# Design review: an antibody Fv against the Copine-F C2 domain

The binder covers a stretch of β-sheet on the C2 domain of Copine-F from *Dictyostelium discoideum*, along with neighbouring loops and part of a helix. The surface mixes exposed hydrophobic side chains with acidic and basic ones.

Target sequence: ITGKIEITAEEIYETGHNIILQLKGTKLDKKDLFSSDPYFKIYKSSPSGNSIVFESSVIKNNINPIFDPIVIRLQELNGGCMFRELTFEFWDHNDIVDDELIGSFRTNTDEILSGIIKEFPIIN

Starting Fv: VH: QVQLVQSGAEVKKPGASVKVSCKASGYKFTKGYIHWVRQAPGQGLEWMGYILIYDDETKYNEKFKGKATMTSDTSASTAYMELSSLRSDDTAVYYCARFTYSPEGFKAYWGQGTTVTVSS VL: DIVMTQSPSTLSASVGDRVTITCKASQSVLRWLAWYQQKPGKAPKLLISDASRLQSGVPSRFSGSGSGTEFTLTISSLQPDDFATYFCQQSFPNPYTFGQGTKLEIK

Predicted structure:
């Protein structure tokens, strides 16, 4: 069974229209050895394809990471549309071999903001 | 209940145009995308493009650029797809569809299809 | 765009047979793959989402498996109602693309 991601999100307006996101992972490794160096990427869907919006720092040796809060302009995150499809990818960083995808999920900004805490199962 | 209801069958001559409608109900129409999918007689499903209703953003399969135009009317909860300069190989069933993701996974909702026949 | 290739194009089988239909993606789509059943004159009906998630109301004789670039749909014991055309669809990035279809015919 795959892990999950909890997202806490809040709109803020003091410095323009922004969103603050905090991601918290649980069990971000499906392998027998529960060790990973997780990081995540956020992509938005657009007519030219998926484009990267954000890439986090790597958290070393932690399958239950608490990622630093991020502040993103909504124009950068979703192009101004709360219903634009977003893809969150969670990766295991490796120093020598290629990084491995832990899992991903798809959502939109409206869904992320629809509750106090939103949980997403990792699909791989 | 999400429901997509399409306009009725059309018979057209080469060179004409046709506009197919797709009326949505059971959800807030501005939430998400409407996709259009073509199926020629005896053939498979071919993705034509989408419209993201809230901001009228469109993406077209390259094959249909200049042929298809996708629009919407939010006051009528209706998406439209217009085909111009019709040829006999445009004869097909055209579907509208809503594809969504949530923590409950992928969901798909299809219109009943609109048959467009182009004959000389 | 991601090309989805199904095999076989046509499959003849008898009631009670176990059948398997394969779908191959030109690049990884992870588990973002759906299977549809389509009968003549009808819209496609979603059977399986996310490679293996059986949709409500779909008989348990249908199952899906696979990830990455190779996926299978299995019908464990064919029933008369199962003779139809089956499509896979990748749903990872836009545009969402379909396999060319597999027609399942009665032998």
């Amino acid at each position: 069974i795959t892990g999950k991601i909890e997202i806490t999100a809040e709109e803020i307006y003091e410095t323009g229209h922004n969103i603050i996101l905090q991601l918290k992972g649980t069990k971000l490794d499906k392998k027998d050895l529960f060790s990973s160096d997780p990081y995540f990427k956020i992509y938005k869907s657009s007519p030219s394809g998926n484009s990267i919006v954000f890439e986090s720092s790597v958290i070393k040796n932690n399958i239950n990471p608490i990622f630093d809060p991020i502040v993103i302009r909504l124009q950068e995150l979703n192009g101004g549309c709360m219903f634009r499809e977003l893809t969150f990818e969670f990766w295991d960083h490796n120093d020598i071999v290629d990084d491995e995808l832990i899992g991903s999920f798809r959502t939109n900004t409206d869904e992320i903001l629809s509750g106090i805490i939103k949980e997403f199962p990792i699909i791989n | 209940q999400v429901q997509l209801v399409q306009s009725g069958a059309e018979v057209k001559k080469p060179g004409a145009s046709v506009k197919v409608s797709c009326k949505a109900s059971g959800y807030k129409f501005t939430k998400g995308y409407i996709h259009w999918v073509r199926q020629a007689p005896g053939q498979g499903l071919e993705w034509m493009g989408y419209i993201l209703i809230y901001d009228d953003e469109t993406k077209y399969n390259e094959k249909f650029k200049g042929k298809a135009t996708m629009t919407s009317d939010t006051s009528a909860s209706t998406a439209y797809m217009e085909l111009s300069s019709l040829r006999s190989d445009d004869t097909a069933v055209y579907y509208c569809a809503r594809f969504t993701y949530s923590p409950e996974g992928f969901k798909a909702y299809w219109g009943q299809g609109t048959t467009v026949t182009v004959s000389s | 765009d991601i090309v989805m290739t199904q095999s076989p194009s046509t499959l003849s089988a008898s009631v009670g047979d176990r059948v398997t239909i394969t779908c191959k993606a030109s690049q990884s789509v992870l588990r973002w793959l759906a299977w549809y059943q389509q009968k003549p004159g009808k819209a496609p009906k979603l059977l399986i989402s996310d490679a293996s998630r059986l949709q409500s109301g779909v008989p348990s004789r249908f199952s899906g498996s696979g990830s990455g670039t190779e996926f299978t749909l299995t019908i464990s014991s064919l029933q008369p109602d199962d003779f139809a055309t089956y499509f896979c669809q990748q749903s990872f990035p836009n545009p969402y693309t379909f396999g060319q279809g597999t027609k399942l015919e009665i032998k």

Binder residues carry H: for the heavy chain or L: for the light chain, and target residues have no prefix. Numbering is sequential along each chain. All structures and changes in binding are computed predictions, not measurements.

At the start, the heavy chain covers the loops around P47 and C81 to E85 and reaches the helix at D110 and E111. The light chain lies over the strand bearing R106 and extends to I123 and N124. Each trial is compared with the reference, the best design so far.

## 1. L:W32Y

L:W32, in CDR-L1, rests against F105 and R106. L:W32Y is predicted to improve binding and enters the reference. The tyrosine keeps R106, exchanges F105 for I123 and hydrogen-bonds to S104. A smaller ring with a hydroxyl probably suits this partly polar strand.

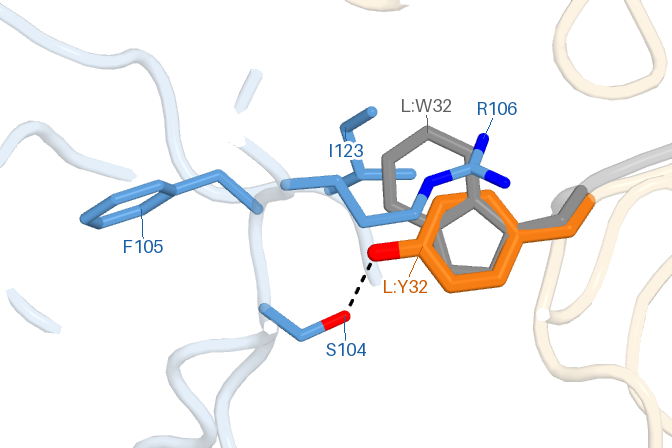
L:W32Y, with the old side chain in gray, the new one in orange and target residues S104, F105, R106 and I123 in blue. These views use one predicted model apiece and draw its polar contacts as dashes; only those that persist from model to model count as bonds in the text.

## 2. L:R31N

L:R31, also in CDR-L1, lies against I123 and N124 and hydrogen-bonds to the N124 backbone. L:R31N is worth a look, because it hardly moves predicted binding. The reference stays. Asparagine only grazes I123, and L:Y32 loses that contact, suggesting that the arginine's interactions are dispensable.

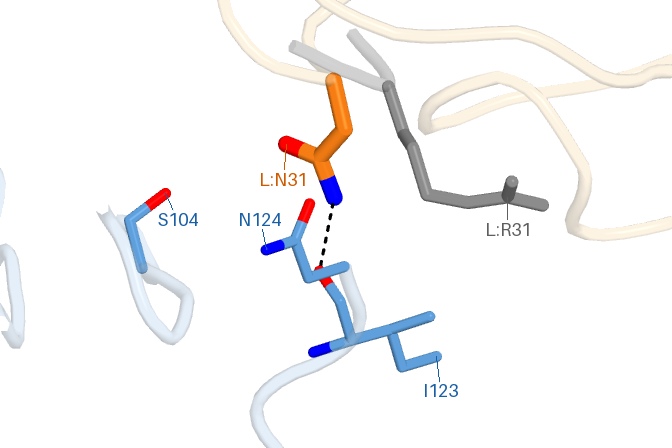
L:R31N beside S104, I123 and N124.

## 3. L:D50M and L:Y96R

In the reference, L:D50 in CDR-L2 brushes I123, and L:Y96 in CDR-L3 just reaches E85. With L:D50M and L:Y96R together, interaction is expected to be strongly disfavoured, and neither is kept. The complex cannot be placed reliably. Arginine near R106 could be repelled, but the two mutations' effects cannot be separated.

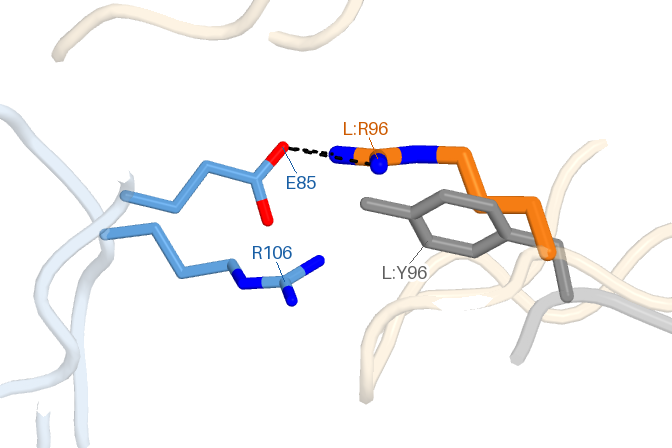
L:Y96R with E85 and R106.

## 4. H:E57W

H:E57, in CDR-H2, contacts P47 and forms a salt bridge with R84. With H:E57W, predicted binding suffers badly, so glutamate stays. No dependable structure emerges. Trading a charge pair for a bulky neutral ring is the likely cost.

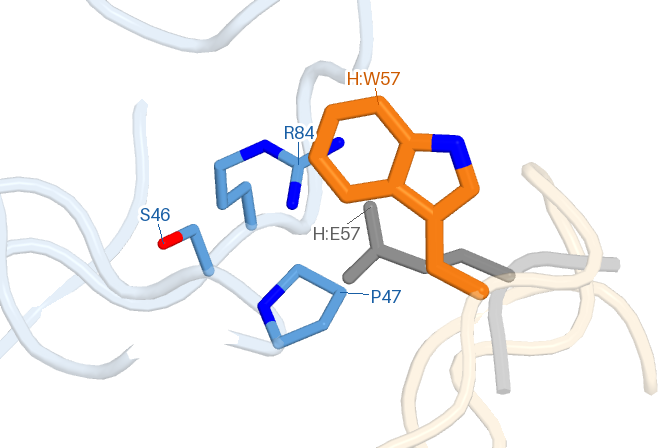
H:E57W near S46, P47 and R84.

## 5. L:S91Q

L:S91, in CDR-L3, hydrogen-bonds to R106 through its own backbone. L:S91Q has essentially no effect on computed binding and is not kept. Glutamine preserves the backbone bond, which may explain the tolerance.

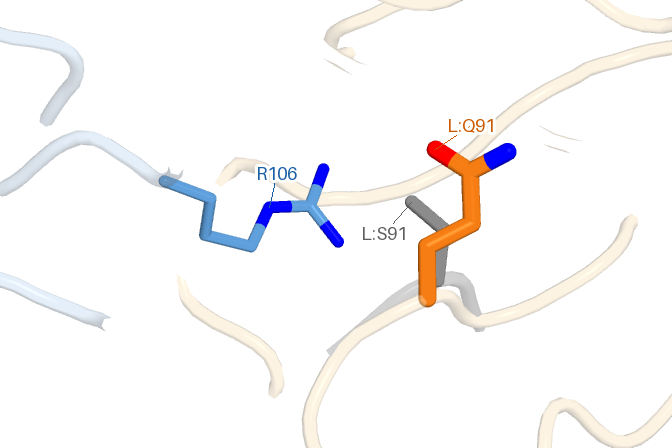
L:S91Q beside R106.

## 6. H:K31V

H:K31, in CDR-H1, leans on F83 and forms a salt bridge with D110. H:K31V deserves attention, because it severely impairs predicted binding. Lysine is retained. The variant's placement is uncertain, but valine lacks both the reach and the charge that appear to let lysine serve both partners.

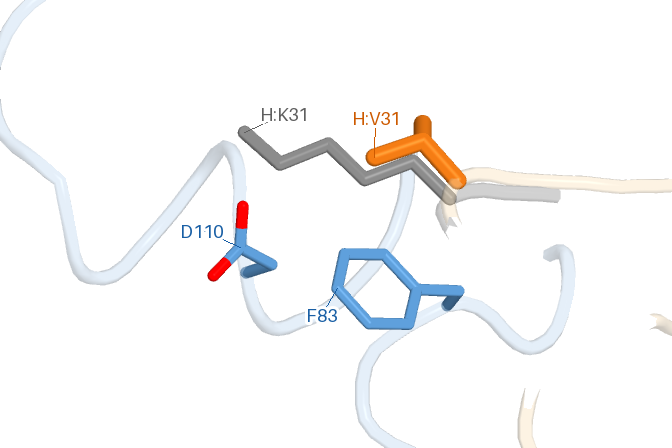
H:K31V with F83 and D110.

## 7. H:Y33K

H:Y33, in CDR-H1, sits against E85 and hydrogen-bonds to its backbone. Under the H:Y33K variant, interaction is predicted to be heavily disfavoured, and the reference holds. There is no reliable geometry to inspect. Although lysine could pair with E85, that apparently cannot replace the ring and its hydroxyl.

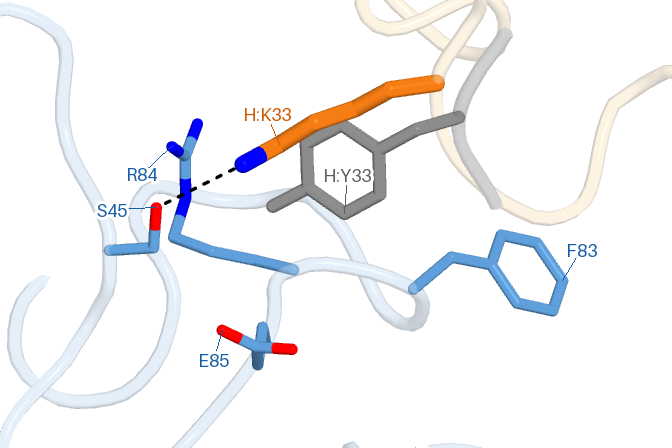
H:Y33K among S45, F83, R84 and E85.

## 8. H:Y50A

H:Y50, in CDR-H2, makes only glancing contact with S46 and P47. As for H:Y50A, modelled binding suffers greatly, and tyrosine stays. The binder's position becomes uncertain. Such light contacts do not explain the loss, though the ring may support neighbouring binder loops.

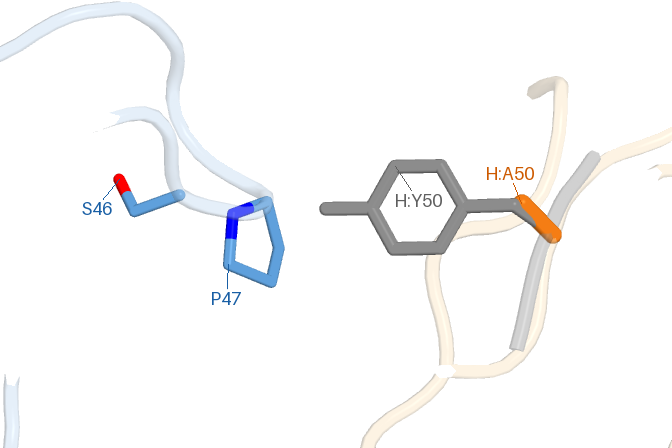
H:Y50A laid onto the reference pose, with S46 and P47.

## 9. H:K28I and L:R31H

H:K28, in CDR-H1, has no consistent target contact, while L:R31 engages I123 and N124. Together, H:K28I and L:R31H greatly improve predicted binding, and both join the reference.

H:I28 also lacks a steady partner. L:H31 rests on I123 and hydrogen-bonds to its backbone, replacing the bond to N124, while L:Y32 lets go of I123. A compact ring that can both pack and hydrogen-bond may suit this edge, but neither mutation is tested alone, so the gain belongs to the pair.

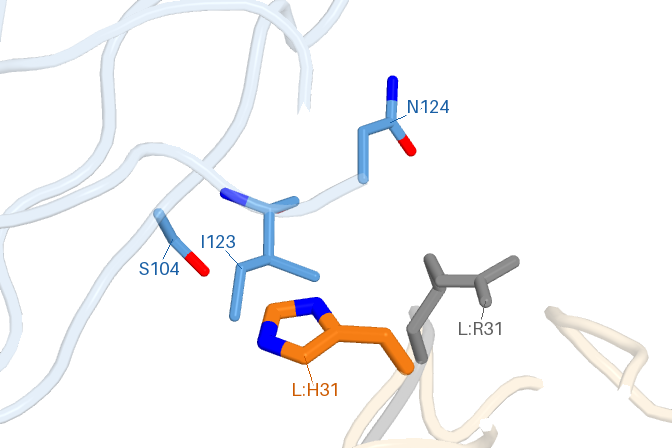
L:R31H beside S104, I123 and N124.

## 10. H:Y101H

H:Y101, in CDR-H3, contacts E85 and R106 and hydrogen-bonds to the latter. H:Y101H is of interest because it leaves predicted binding about level. The reference is unchanged. Histidine keeps both interactions with R106, though the E85 contact and the L:S91 side-chain bond to R106 disappear. A polar ring against R106 seems sufficient.

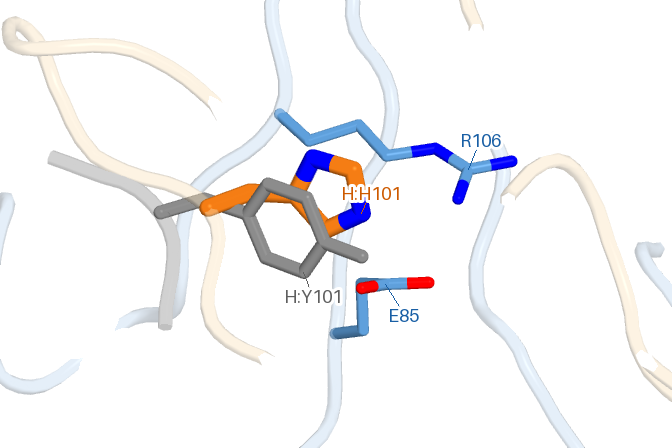
H:Y101H with E85 and R106.

## 11. L:S91W

In the current reference, L:S91 bonds to R106 through both backbone and side chain. Under the L:S91W variant, interaction is expected to be disfavoured, so serine stays. Only the backbone bond survives. Bulk may matter more than the lost bond, since trial 10 sheds that bond without evident cost and an earlier reference tolerates glutamine.

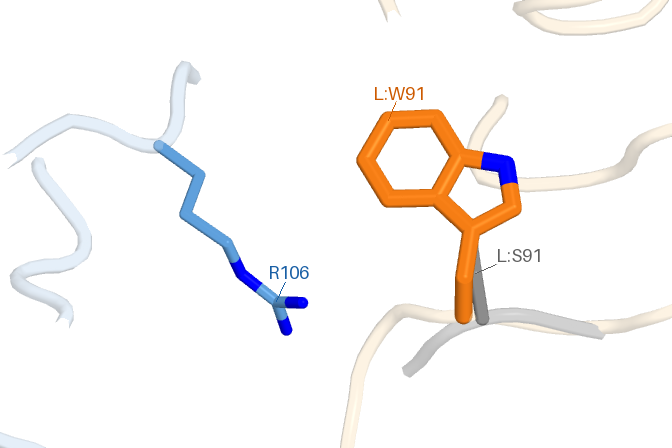
L:S91W beside R106.

## 12. L:D50T

L:D50 now has no persistent contact with the target. In the case of L:D50T, predicted binding suffers sharply, and the mutation is dropped. Threonine settles against I123, L:H31 gains contact with N124, and L:S91 loses its side-chain bond to R106. Added contacts need not help: aspartate may be organising nearby loops or providing useful charge.

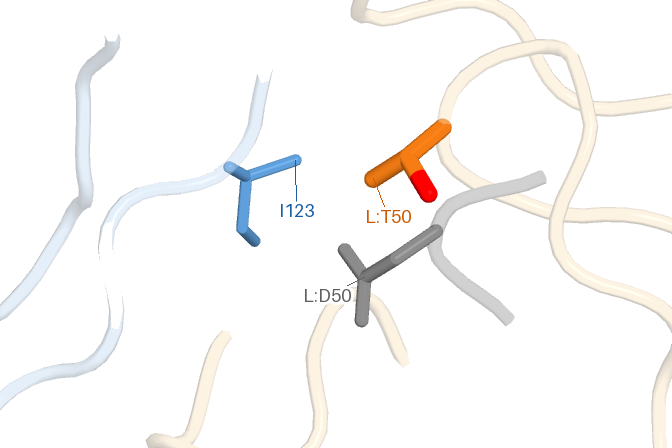
L:D50T beside I123.

## 13. H:L52Y

H:L52, in CDR-H2, nestles against C81, F83 and R84. H:L52Y greatly weakens predicted binding and is set aside. No trustworthy arrangement results. Tyrosine is plausibly too large or too polar for the space that leucine fills.

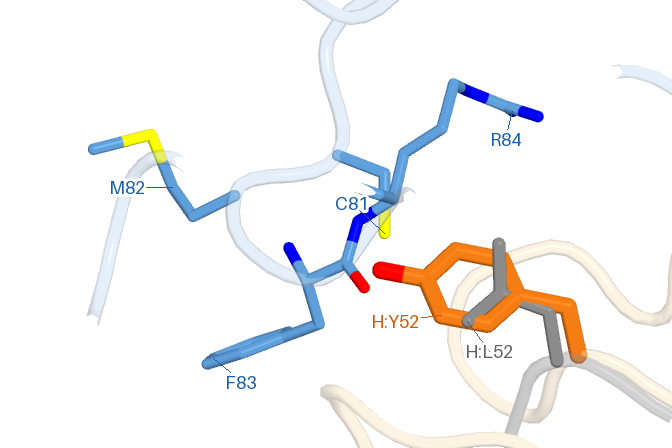
H:L52Y laid onto the reference pose, with C81, M82, F83 and R84.

## 14. H:L52Q

The same leucine, touching C81, F83 and R84, becomes glutamine. H:L52Q merits a look, because it steeply reduces computed binding. Leucine stays. The complex is again poorly defined. Since glutamine is close to leucine in size, the two trials suggest that this position needs hydrophobic character as well as fit.

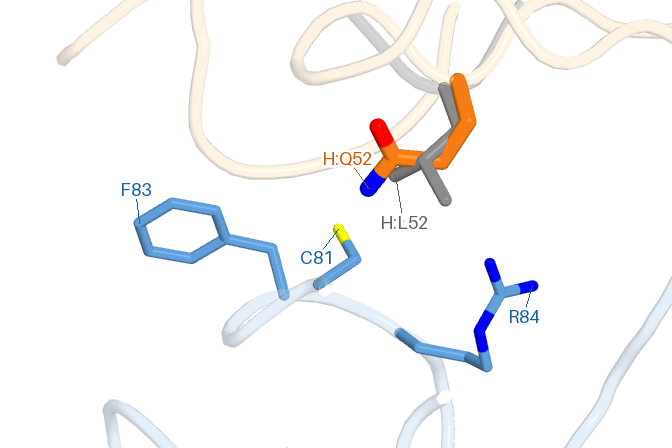
H:L52Q with C81, F83 and R84.

## 15. L:D50S

L:D50 still has no regular target partner. Under the L:D50S variant, interaction is predicted to be disfavoured, though less than with threonine, and the reference stands. Serine skims I123, and the L:S91 side-chain bond to R106 is again lost. Every replacement tried here removes a negative charge, a possible common cause that direct contacts cannot establish.

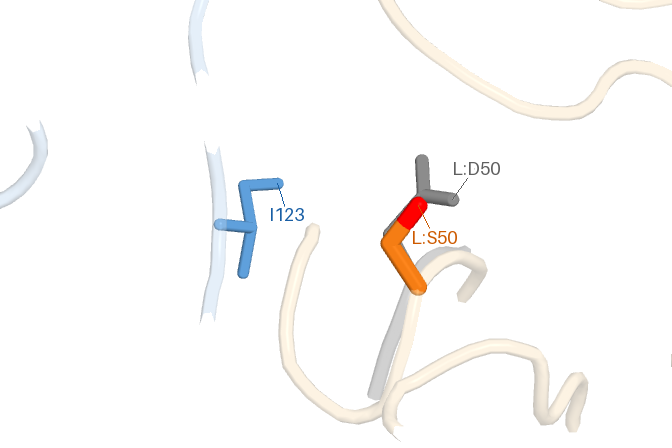
L:D50S beside I123.

## 16. H:P103A

H:P103, in CDR-H3, lies against E111 and F120. On the matter of H:P103A, predicted binding improves, and the variant becomes the reference. Alanine keeps the F120 contact and hydrogen-bonds to E111 through its backbone. The likely reason is that alanine has the backbone NH that proline lacks.

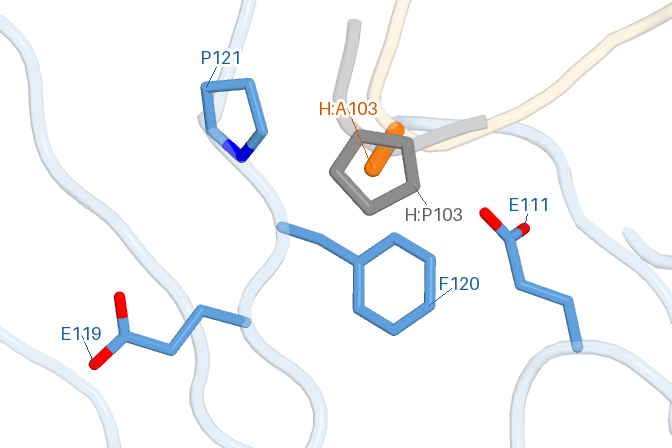
H:P103A with E111, E119, F120 and P121.

## The resulting design

The best design overall carries H:K28I, H:P103A, L:R31H and L:W32Y. It is predicted to bind far better than the start, and its interface is modelled with confidence.

Final Fv: VH: QVQLVQSGAEVKKPGASVKVSCKASGYIFTKGYIHWVRQAPGQGLEWMGYILIYDDETKYNEKFKGKATMTSDTSASTAYMELSSLRSDDTAVYYCARFTYSAEGFKAYWGQGTTVTVSS VL: DIVMTQSPSTLSASVGDRVTITCKASQSVLHYLAWYQQKPGKAPKLLISDASRLQSGVPSRFSGSGSGTEFTLTISSLQPDDFATYFCQQSFPNPYTFGQGTKLEIK

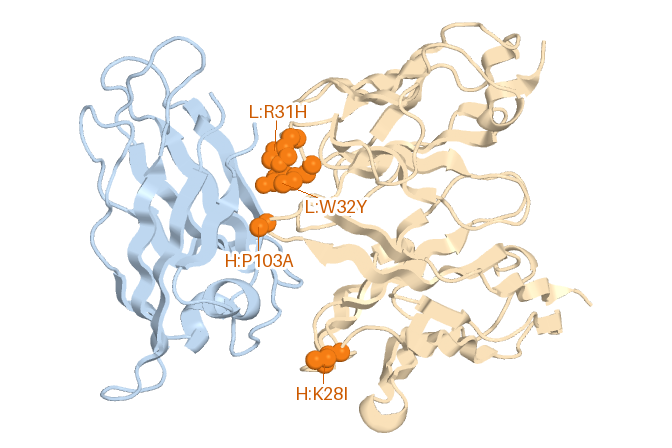
The final complex, with the target in pale blue, the binder in pale orange and side chains that differ from the start as orange spheres.

## What this target wants from a binder

Around the C81 to E85 loop, the predictions favour hydrophobic packing bordered by complementary charges. Aliphatic H:L52 and aromatic H:Y54 cover C81 and F83, acidic H:D55 and H:E57 pair with R84, and basic H:K31 reaches D110. H:Y33 bonds to the E85 backbone, and H:K59 to that of P47. Of these, H:Y54, H:D55 and H:K59 are untested, so their roles rest on modelled contacts alone.

Along S104 and R106, the predictions favour polar rings, namely L:Y32 and either tyrosine or histidine at H:101, supported by hydrogen bonds from L:S91. Near E111 they prefer a small residue with a free backbone NH, as in H:A103. At I123 they favour L:H31, so far only in company with H:I28.

The predictions argue against removing the salt bridges of H:K31 or H:E57, and against lysine at H:33, a polar or larger residue at H:52, or tryptophan at L:91. They also favour keeping H:Y50 and L:D50, which hardly touch the target yet are costly to replace in every variant tried.